The starting design is an antibody Fv modelled against the bacterial nitrogen regulatory protein P-II, with its light-chain loops resting on the target's helices. All structures and effects on binding described here are computed predictions, not measurements.

Target: MKLIIFVTEDAHADAGVDALVAAGFRVTRLATTGGFLRRGNTTLLVGVEDNQVDRAHEIIQRAAPGTLAITMDLERYERL

Starting design: VH: EVTLKESGPALVKPTQTLTLTCTFSGFSSSADSRGSGWIRQPPGKALEWLANISENGIKRYNPSLKNRLTISKDTSKNQVVLTMTNMDPVDTATYYCARPEKGKGYVWGQGTMVTVSS VL: DIQMTQSPSSLSASVGDRVTITCLASEDVLGLLAWYQQKPGKAPKLLIYAGSNLTSGVPSRFSGSGSGTDYTLTISSLQPEDFATYYCQQALLSPATFGGGTKVEIK

The predicted pose of the binder on its target:
């Protein structure tokens, strides 16, 4: 299981979310802090299976070009 | 789950302005991550996308209709509002609001039929 | 915008027939192609998402296939309740765009 952090321009955020959701991914959008991120960026969190990382990246590259992606291993993923 | 309900007039006269409201209710598995928009369907004809407003307030409009459309949202009321000016009988259609949900594609409202006639 | 071309615009078939409907996108949609069924007076219902994924509760006689720009919806054995209009929709780029629809009539 991986966590992907996408940092996308606000102008592209809905397009990116819509495409990822349409592909079956669970997407969490973090609220933008205006003063700190004056460039107008939106952060998206996507939990994916290892074999879906490349697909999520490809979708975002097309739907929300210029998005930064950070991929991390998840040690534990639990519903409490 | 999230449900959507359209409200507005069933009948408008030519040249009048149509105002439609979409109200969201229920639990969403994708909290905070949604655009929402409007799609219409004239009787017996294909679906036509009208407008979309992002969670961040970014608006997009169908280019052939953009001079007649305004979309806005009121997050305190969980509402999205569409205004369409200068209505004509050819605008007679069922108007739907919709938003994407994981594993469900777009979640659609039931639709509201708007008839434009004298 | 991505244009969606759907064919045929209408068809008539008998109960038990295999029906295929095609959808061509003007550019690659990376498999993000949805199929909707719409009955008169009702909102569209999602049948297939992401090209081939069957929505929960949809009968297994419905299937989706294709990639890139070419997609197909198949009904393996047409039933009387399948009388409806079917739409494809690309979900990769905003604005989402729909095909012109295929009206399926049962003889």
């Amino acid at each position: 299981m991986k966590l992907i952090i996408f940092v996308t321009e606000d102008a592209h955020a809905d397009a990116g979310v819509d495409a990822l959701v349409a592909a079956g991914f669970r997407v969490t959008r973090l609220a933008t802090t205006g003063g700190f991120l004056r460039r107008g960026n939106t952060t998206l969190l996507v939990g994916v299976e290892d074999n879906q990382v490349d697909r999520a990246h490809e979708i975002i590259q097309r739907a929300a070009p210029g998005t930064l992606a950070i991929t991390m291993d998840l040690e534990r993923y639990e519903r409490l | 789950e999230v449900t959507l309900k359209e409200s507005g007039p069933a009948l408008v006269k030519p040249t009048q302005t149509l105002t439609l409201t979409c109200t969201f209710s229920g639990f969403s598995s994708s909290a905070d991550s949604r655009g929402s928009g409007w799609i219409r369907q004239p009787p017996g004809k294909a679906l036509e996308w009208l407008a979309n407003i992002s969670e961040n307030g970014i608006k997009r409009y169908n280019p052939s209709l953009k001079n007649r459309l305004t979309i806005s949202k009121d997050t305190s009321k969980n509402q999205v509002v569409l205004t369409m000016t200068n209505m004509d009988p050819v605008d007679t259609a069922t108007y739907y609001c919709a938003r994407p949900e994981k594993g469900k594609g777009y979640v659609w409202g039931q639709g509201t039929m708007v008839t434009v006639s004298s | 915008d991505i244009q969606m071309t759907q064919s045929p615009s209408s068809l008539s078939a008998s109960v038990g027939d295999r029906v295929t409907i095609t959808c061509l996108a003007s550019e690659d949609v990376l498999g993000l192609l949805a199929w909707y069924q719409q009955k008169p007076g009702k909102a569209p219902k999602l049948l297939i998402y992401a090209g081939s994924n069957l929505t929960s509760g949809v009968p297994s006689r419905f299937s989706g296939s294709g990639s890139g720009t070419d997609y197909t919806l198949t009904i393996s054995s047409l039933q009387p309740e399948d009388f409806a209009t079917y739409y494809c929709q690309q979900a990769l780029l905003s604005p989402a765009t729909f095909g012109g629809g295929t009206k399926v009539e049962i003889k």

Numbering runs sequentially along each chain, and binder residues are marked heavy or light. Light Leu30, Leu32 and Leu92 gather around target Ile59, while light Glu27 forms a salt bridge with target Arg62. Heavy CDR-H2 lies against target Asp10, Ala11 and Asp14.

## Mutant 1: heavy 54, light 30

Heavy Ser54 to Tyr with light Leu30 to Tyr greatly reduces predicted binding. The serine lay against target Asp14, and the leucine, in CDR-L1, against target Glu58 and Ile59. The mutant cannot be placed reliably, so its contacts offer no explanation and neither edit can be singled out.

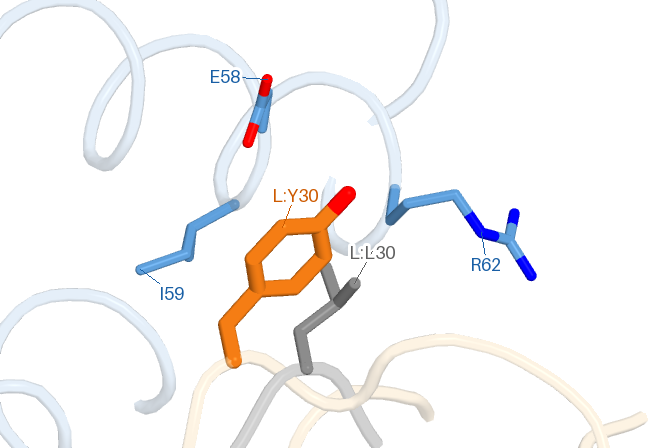
Light Leu30 to Tyr, with the old side chain gray, the new one orange, and target Glu58, Ile59 and Arg62 blue. These views use one predicted model apiece and draw its polar contacts as dashes; only those that persist from model to model count as bonds in the text.

## Mutant 2: light 30

Light Leu30 to Gly comes out far behind the starting design in the prediction. Again no dependable pose emerges. Glycine removes the side chain covering target Glu58 and Ile59, and may loosen a backbone that hydrogen-bonds to target Arg55.

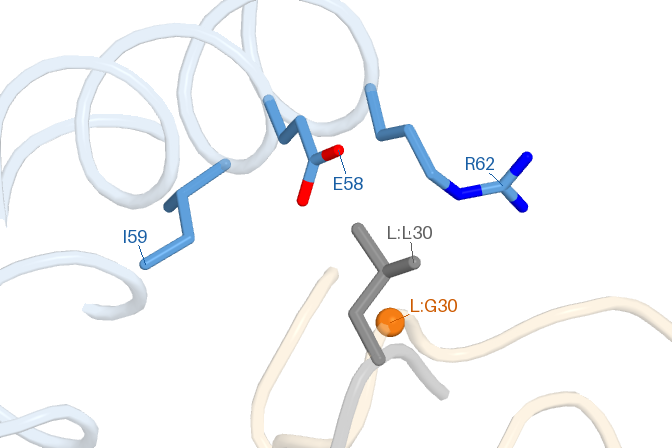
Light Leu30 to Gly beside target Glu58, Ile59 and Arg62.

## Mutant 3: light 93

With light Leu93 to Val, predicted binding is essentially unchanged. This CDR-L3 leucine rests on target Arg62, whereas the shorter valine only grazes target Arg62 and Ala63. The extra reach seems to matter little, and the starting design stays.

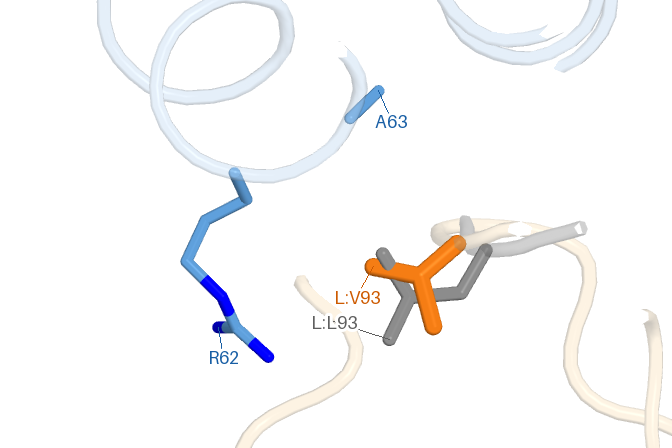
Light Leu93 to Val near target Arg62 and Ala63.

## Mutant 4: light 32

Light Leu32 to Ala gives much higher predicted affinity. The CDR-L1 leucine contacted target Ala19, Ala23 and Ile59; alanine sits on target Ala22 and Ala23, and the pose shifts. Light Ala50 in CDR-L2 now meets target Ala23 and forms a backbone-to-backbone hydrogen bond with target Ala22, although light Asp28 nears the like-charged target Glu58.

An alanine-rich helix face offers little depth for a large side chain, so leucine probably held the partners apart. This mutant becomes the best design so far.

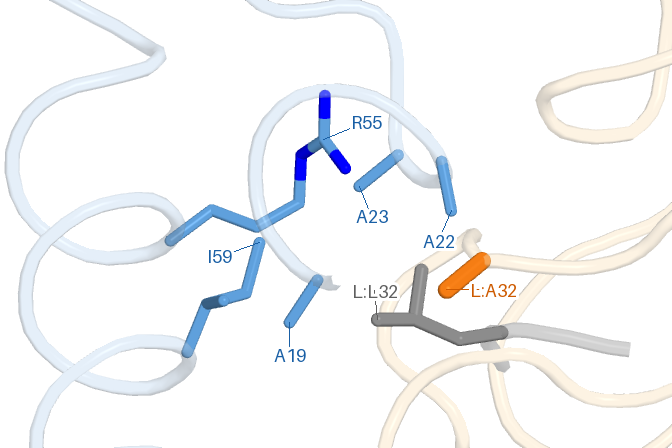
Light Leu32 to Ala among target Ala19, Ala22, Ala23, Arg55 and Ile59.

## Mutant 5: light 28

Predicted binding is reduced by light Asp28 to Tyr. The edit removes the negative charge near target Glu58 and keeps the backbone hydrogen bond to target Arg62. That looks favorable, so the contacts do not explain the loss. Aspartate stays.

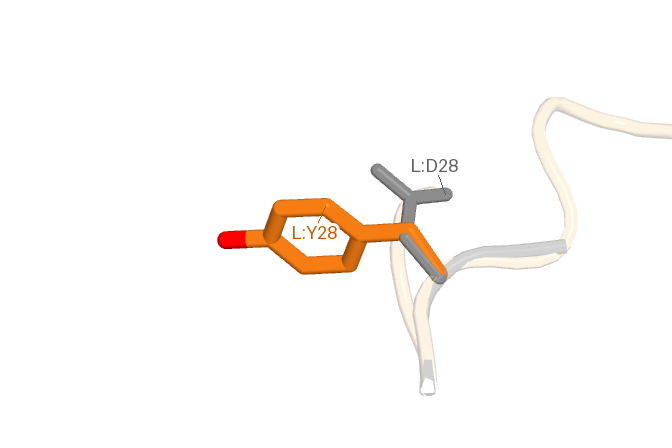
Light Asp28 to Tyr, with no target residue close enough to draw.

## Mutant 6: heavy 54

Heavy Ser54 to Tyr alone comes out about level in the prediction. Serine hydrogen-bonds to target Asp14; tyrosine lies across target Asp14 and Asp18 and bonds to the latter instead. Elsewhere, heavy Arg34 approaches target Arg29 and light Leu92 leaves target Arg62. One hydrogen bond may simply replace another, and serine is retained.

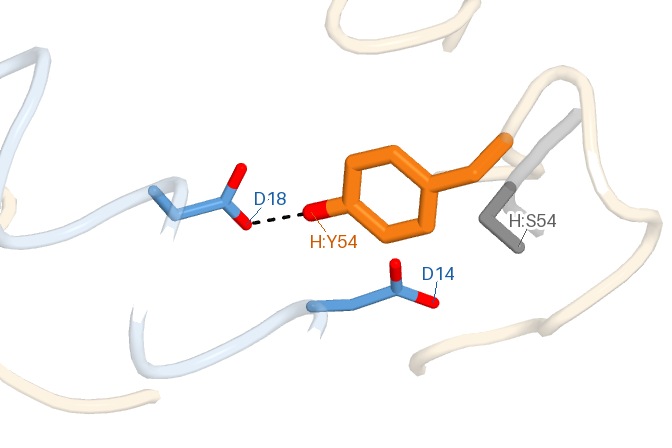
Heavy Ser54 to Tyr with target Asp14 and Asp18.

## Mutant 7: light 31

Light Gly31 to Lys leaves predicted affinity about the same. Glycine only skims target Ala22, Ala23 and Arg55, while lysine lies along that arginine. Pairing two positive side chains may offset the added contact, and the edit is not kept.

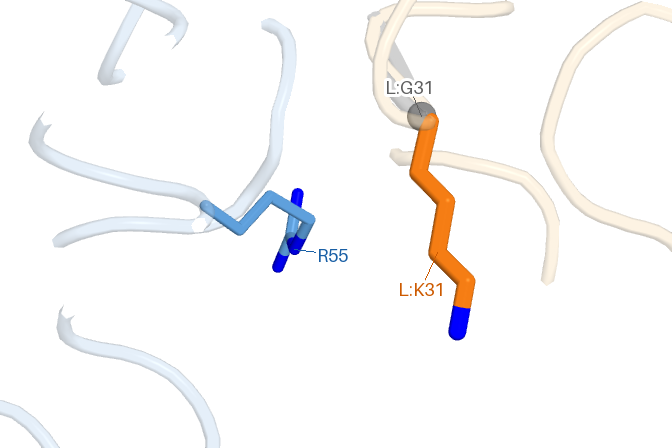
Light Gly31 to Lys next to target Arg55.

## Mutant 8: light 30 and 31

Combining light Leu30 to Ile and light Gly31 to His sharply lowers predicted affinity. Isoleucine keeps leucine's contacts with target Arg55, Glu58 and Ile59, histidine stays as peripheral as glycine, and heavy Ile58 gains contact with target Asp10. None of this explains the drop or shows which edit causes it.

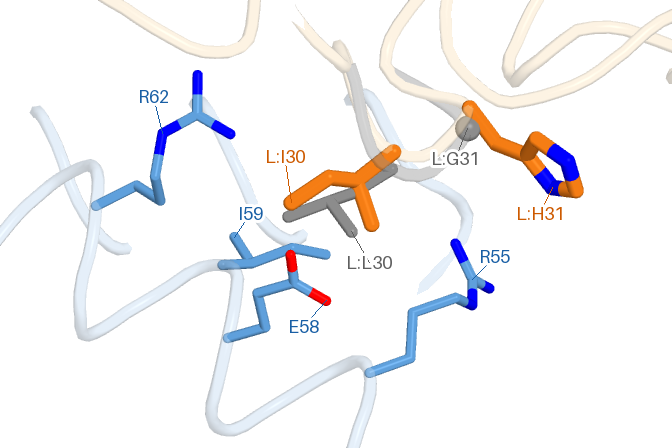
Light Leu30 to Ile and Gly31 to His, with target Arg55, Glu58, Ile59 and Arg62.

## Mutant 9: heavy 102

After heavy Lys102 to Tyr, predicted binding is much as before. In the best design so far, this CDR-H3 lysine has no consistent partner, while tyrosine reaches target Arg26. Aromatic rings often pair well with arginine, but this contact brings no evident benefit, so lysine remains.

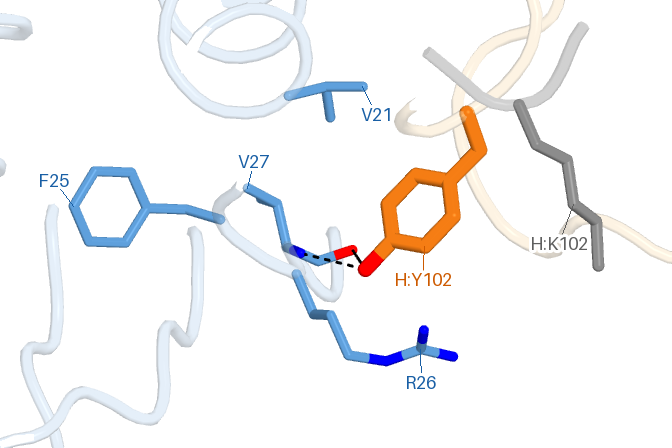
Heavy Lys102 to Tyr near target Val21, Phe25, Arg26 and Val27.

## Mutant 10: light 32

Light Ala32 to Val falls behind in the prediction. Valine keeps contact with target Ala22 and Ala23 and, like leucine, reaches target Ile59. Heavy Lys102 gains target Arg26, light Tyr49 gains target Gly24, and light Asp28 moves away from target Glu58. However, light Ala50 loses its hydrogen bond and light Leu93 leaves target Ala63.

Both larger side chains trail alanine, suggesting that a close fit matters more here than extra contact. Alanine stays.

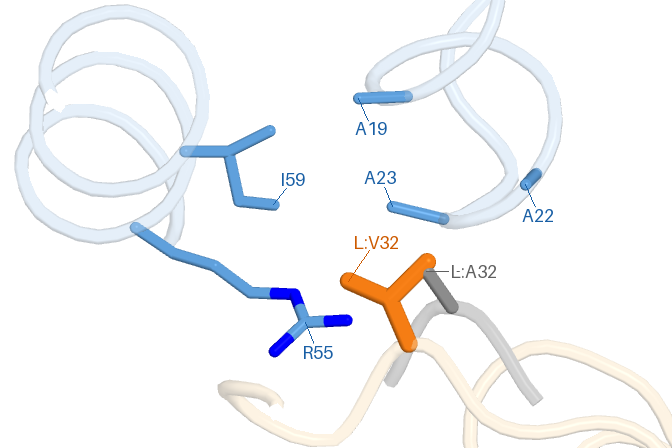
Light Ala32 to Val among target Ala19, Ala22, Ala23, Arg55 and Ile59.

## Mutant 11: heavy 60

Heavy Arg60 to Lys makes no clear difference to predicted binding. Arginine brushes target Asp14, Ala15 and Asp18, and lysine only the alanine. Preserving the charge at a marginal position plausibly changes little, and arginine is kept.

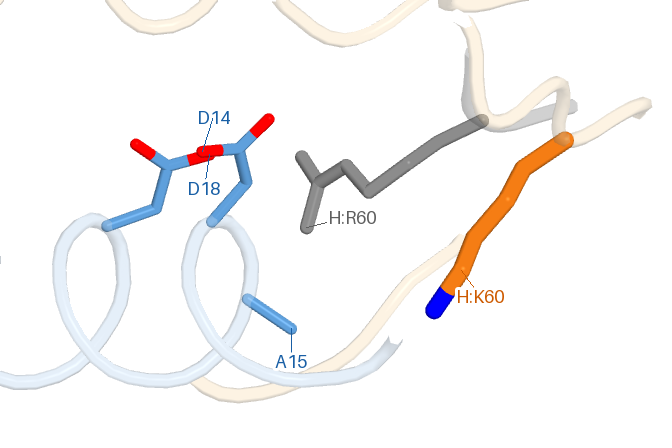
Heavy Arg60 to Lys beside target Asp14, Ala15 and Asp18.

## Mutant 12: light 92

Predicted affinity is lower with light Leu92 to Tyr. Both side chains rest against target Ile59 and Arg62, but light Asp28 loses its backbone hydrogen bond to that arginine. The bulkier ring may fit less well and disturb neighboring CDR-L1, though the lost bond need not be the cause. Leucine remains.

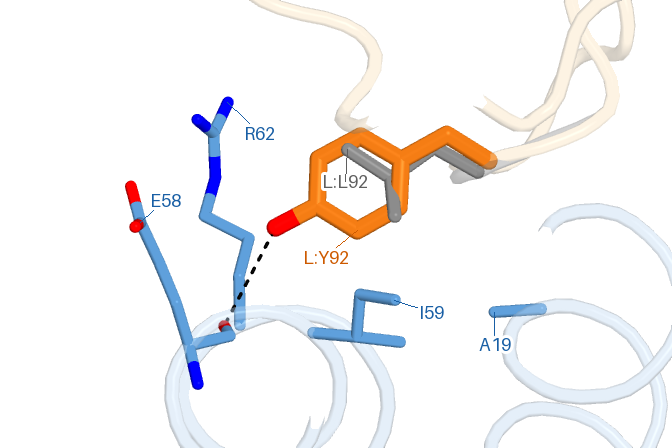
Light Leu92 to Tyr with target Ala19, Glu58, Ile59 and Arg62.

## Mutant 13: heavy 58, light 31

Heavy Ile58 to Asn with light Gly31 to Ser leaves predicted binding about unchanged. Asparagine turns a faint contact with target Ala11 into a hydrogen bond to its backbone, while serine, like glycine, hardly meets the target. The new bond may only replace one with water. Neither edit is carried forward.

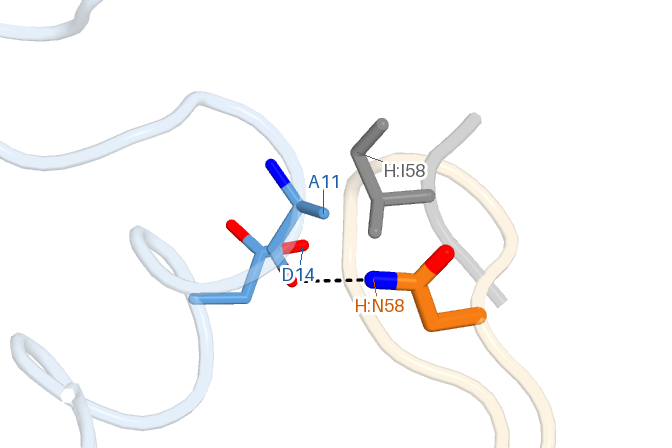
Heavy Ile58 to Asn near target Ala11 and Asp14.

## Mutant 14: light 30

Light Leu30 to Tyr alone roughly ties the best design so far in the prediction. Tyrosine preserves the backbone hydrogen bond to target Arg55 and the packing against target Arg55, Glu58 and Ile59. Light Asp28 and Ala50 lose their backbone hydrogen bonds, perhaps offset by the aspartate moving away from target Glu58. The edit is not adopted here.

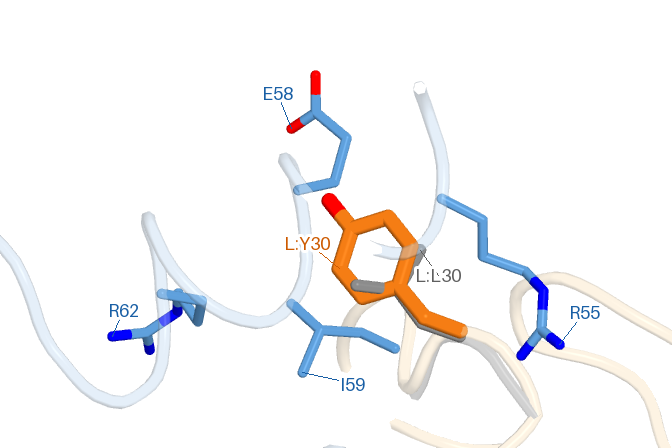
Light Leu30 to Tyr against target Arg55, Glu58, Ile59 and Arg62.

## Mutant 15: light 30 and 91

Light Leu30 to Tyr with light Ala91 to Leu improves predicted binding. Tyrosine again keeps the old contacts, and the same backbone bonds are lost elsewhere. In CDR-L3, alanine scarcely reached target Asp18, Ala19 and Ala22, whereas leucine settles onto target Ala22.

Since tyrosine alone was neutral, the gain points to light Leu91, which probably fills a gap over the nonpolar helix face. Whether it needs the tyrosine is untested. Both edits join light Ala32 in the best design so far.

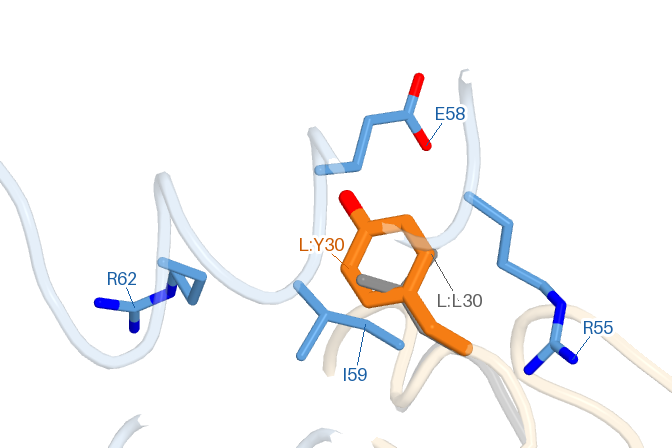
Light Leu30 to Tyr with target Arg55, Glu58, Ile59 and Arg62.

## Mutant 16: heavy 58

Heavy Ile58 to Thr has no clear effect on predicted affinity. Isoleucine only grazes target Ala11, and threonine has no lasting contact, so there was apparently little to lose. Isoleucine stays.

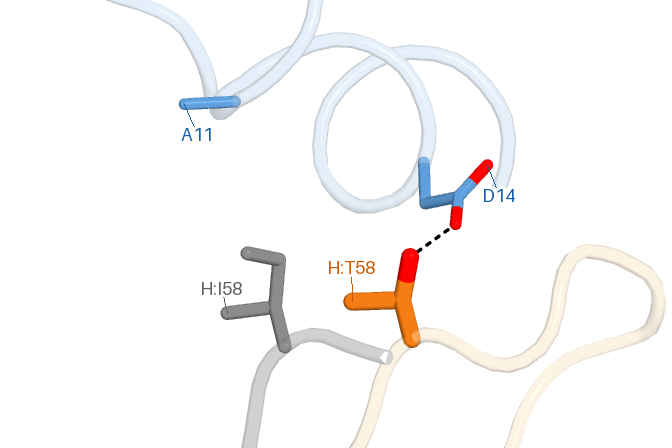
Heavy Ile58 to Thr near target Ala11 and Asp14.

## Mutant 17: heavy 56

With heavy Asn56 to Arg, predicted binding holds about steady. Asparagine lies against target Asp14. Arginine adds a salt bridge to it but also meets the positive target Arg29, so attraction and repulsion may cancel. Asparagine is kept.

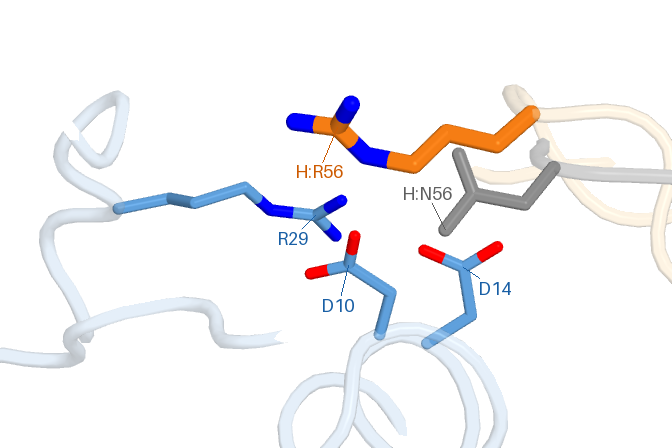
Heavy Asn56 to Arg among target Asp10, Asp14 and Arg29.

## Mutant 18: heavy 32 and 58

Heavy Asp32 to Phe with heavy Ile58 to Thr comes out about even in the prediction. Neither aspartate nor phenylalanine in CDR-H1 engages the target consistently, and threonine, like isoleucine, just brushes target Ala11. Both positions seem too peripheral to matter, and neither edit is kept.

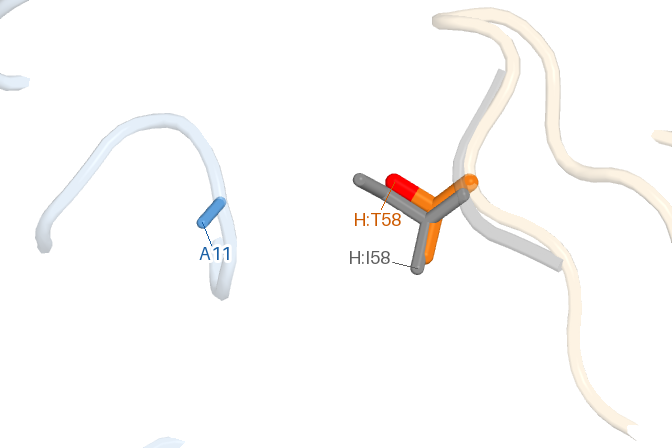
Heavy Ile58 to Thr beside target Ala11.

## The resulting design

Mutant 15 is the best overall, with predicted binding far above that of the start. It carries light Leu30 to Tyr, Leu32 to Ala and Ala91 to Leu, and its interface is modelled with confidence.

Final design: VH: EVTLKESGPALVKPTQTLTLTCTFSGFSSSADSRGSGWIRQPPGKALEWLANISENGIKRYNPSLKNRLTISKDTSKNQVVLTMTNMDPVDTATYYCARPEKGKGYVWGQGTMVTVSS VL: DIQMTQSPSSLSASVGDRVTITCLASEDVYGALAWYQQKPGKAPKLLIYAGSNLTSGVPSRFSGSGSGTDYTLTISSLQPEDFATYYCQQLLLSPATFGGGTKVEIK

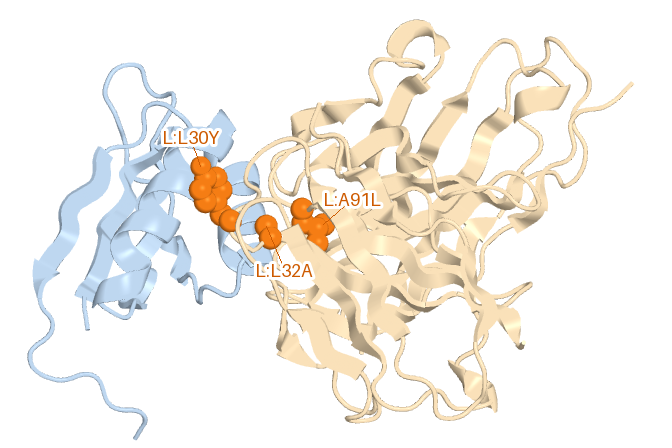
The whole final complex, with the target pale blue, the binder pale orange and side chains that differ from the start as orange spheres.

The predictions favor a light chain fitted closely to the target's helices. Over target Ala22 and Ala23, they prefer a small alanine at light 32 and a longer nonpolar leucine at light 91. Light 30 suits leucine or, alongside light Ala32, tyrosine, covering target Arg55, Glu58 and Ile59. Light Leu92, Leu93 and Glu27 surround target Arg62 with packing and a salt bridge. Heavy Ser54 and Asn56 meet target Asp14, but each tolerates the replacement tried alone, and no heavy-chain edit clearly improves predicted binding.

The predictions disfavor valine or leucine at light 32, glycine at light 30, and tyrosine at light 28 or 92. They also disfavor light Ile30 paired with His31 and, in the starting design, heavy Tyr54 paired with light Tyr30. Matching side-chain size to the target's alanine-rich face appears to count for more than adding polar contacts at the edge.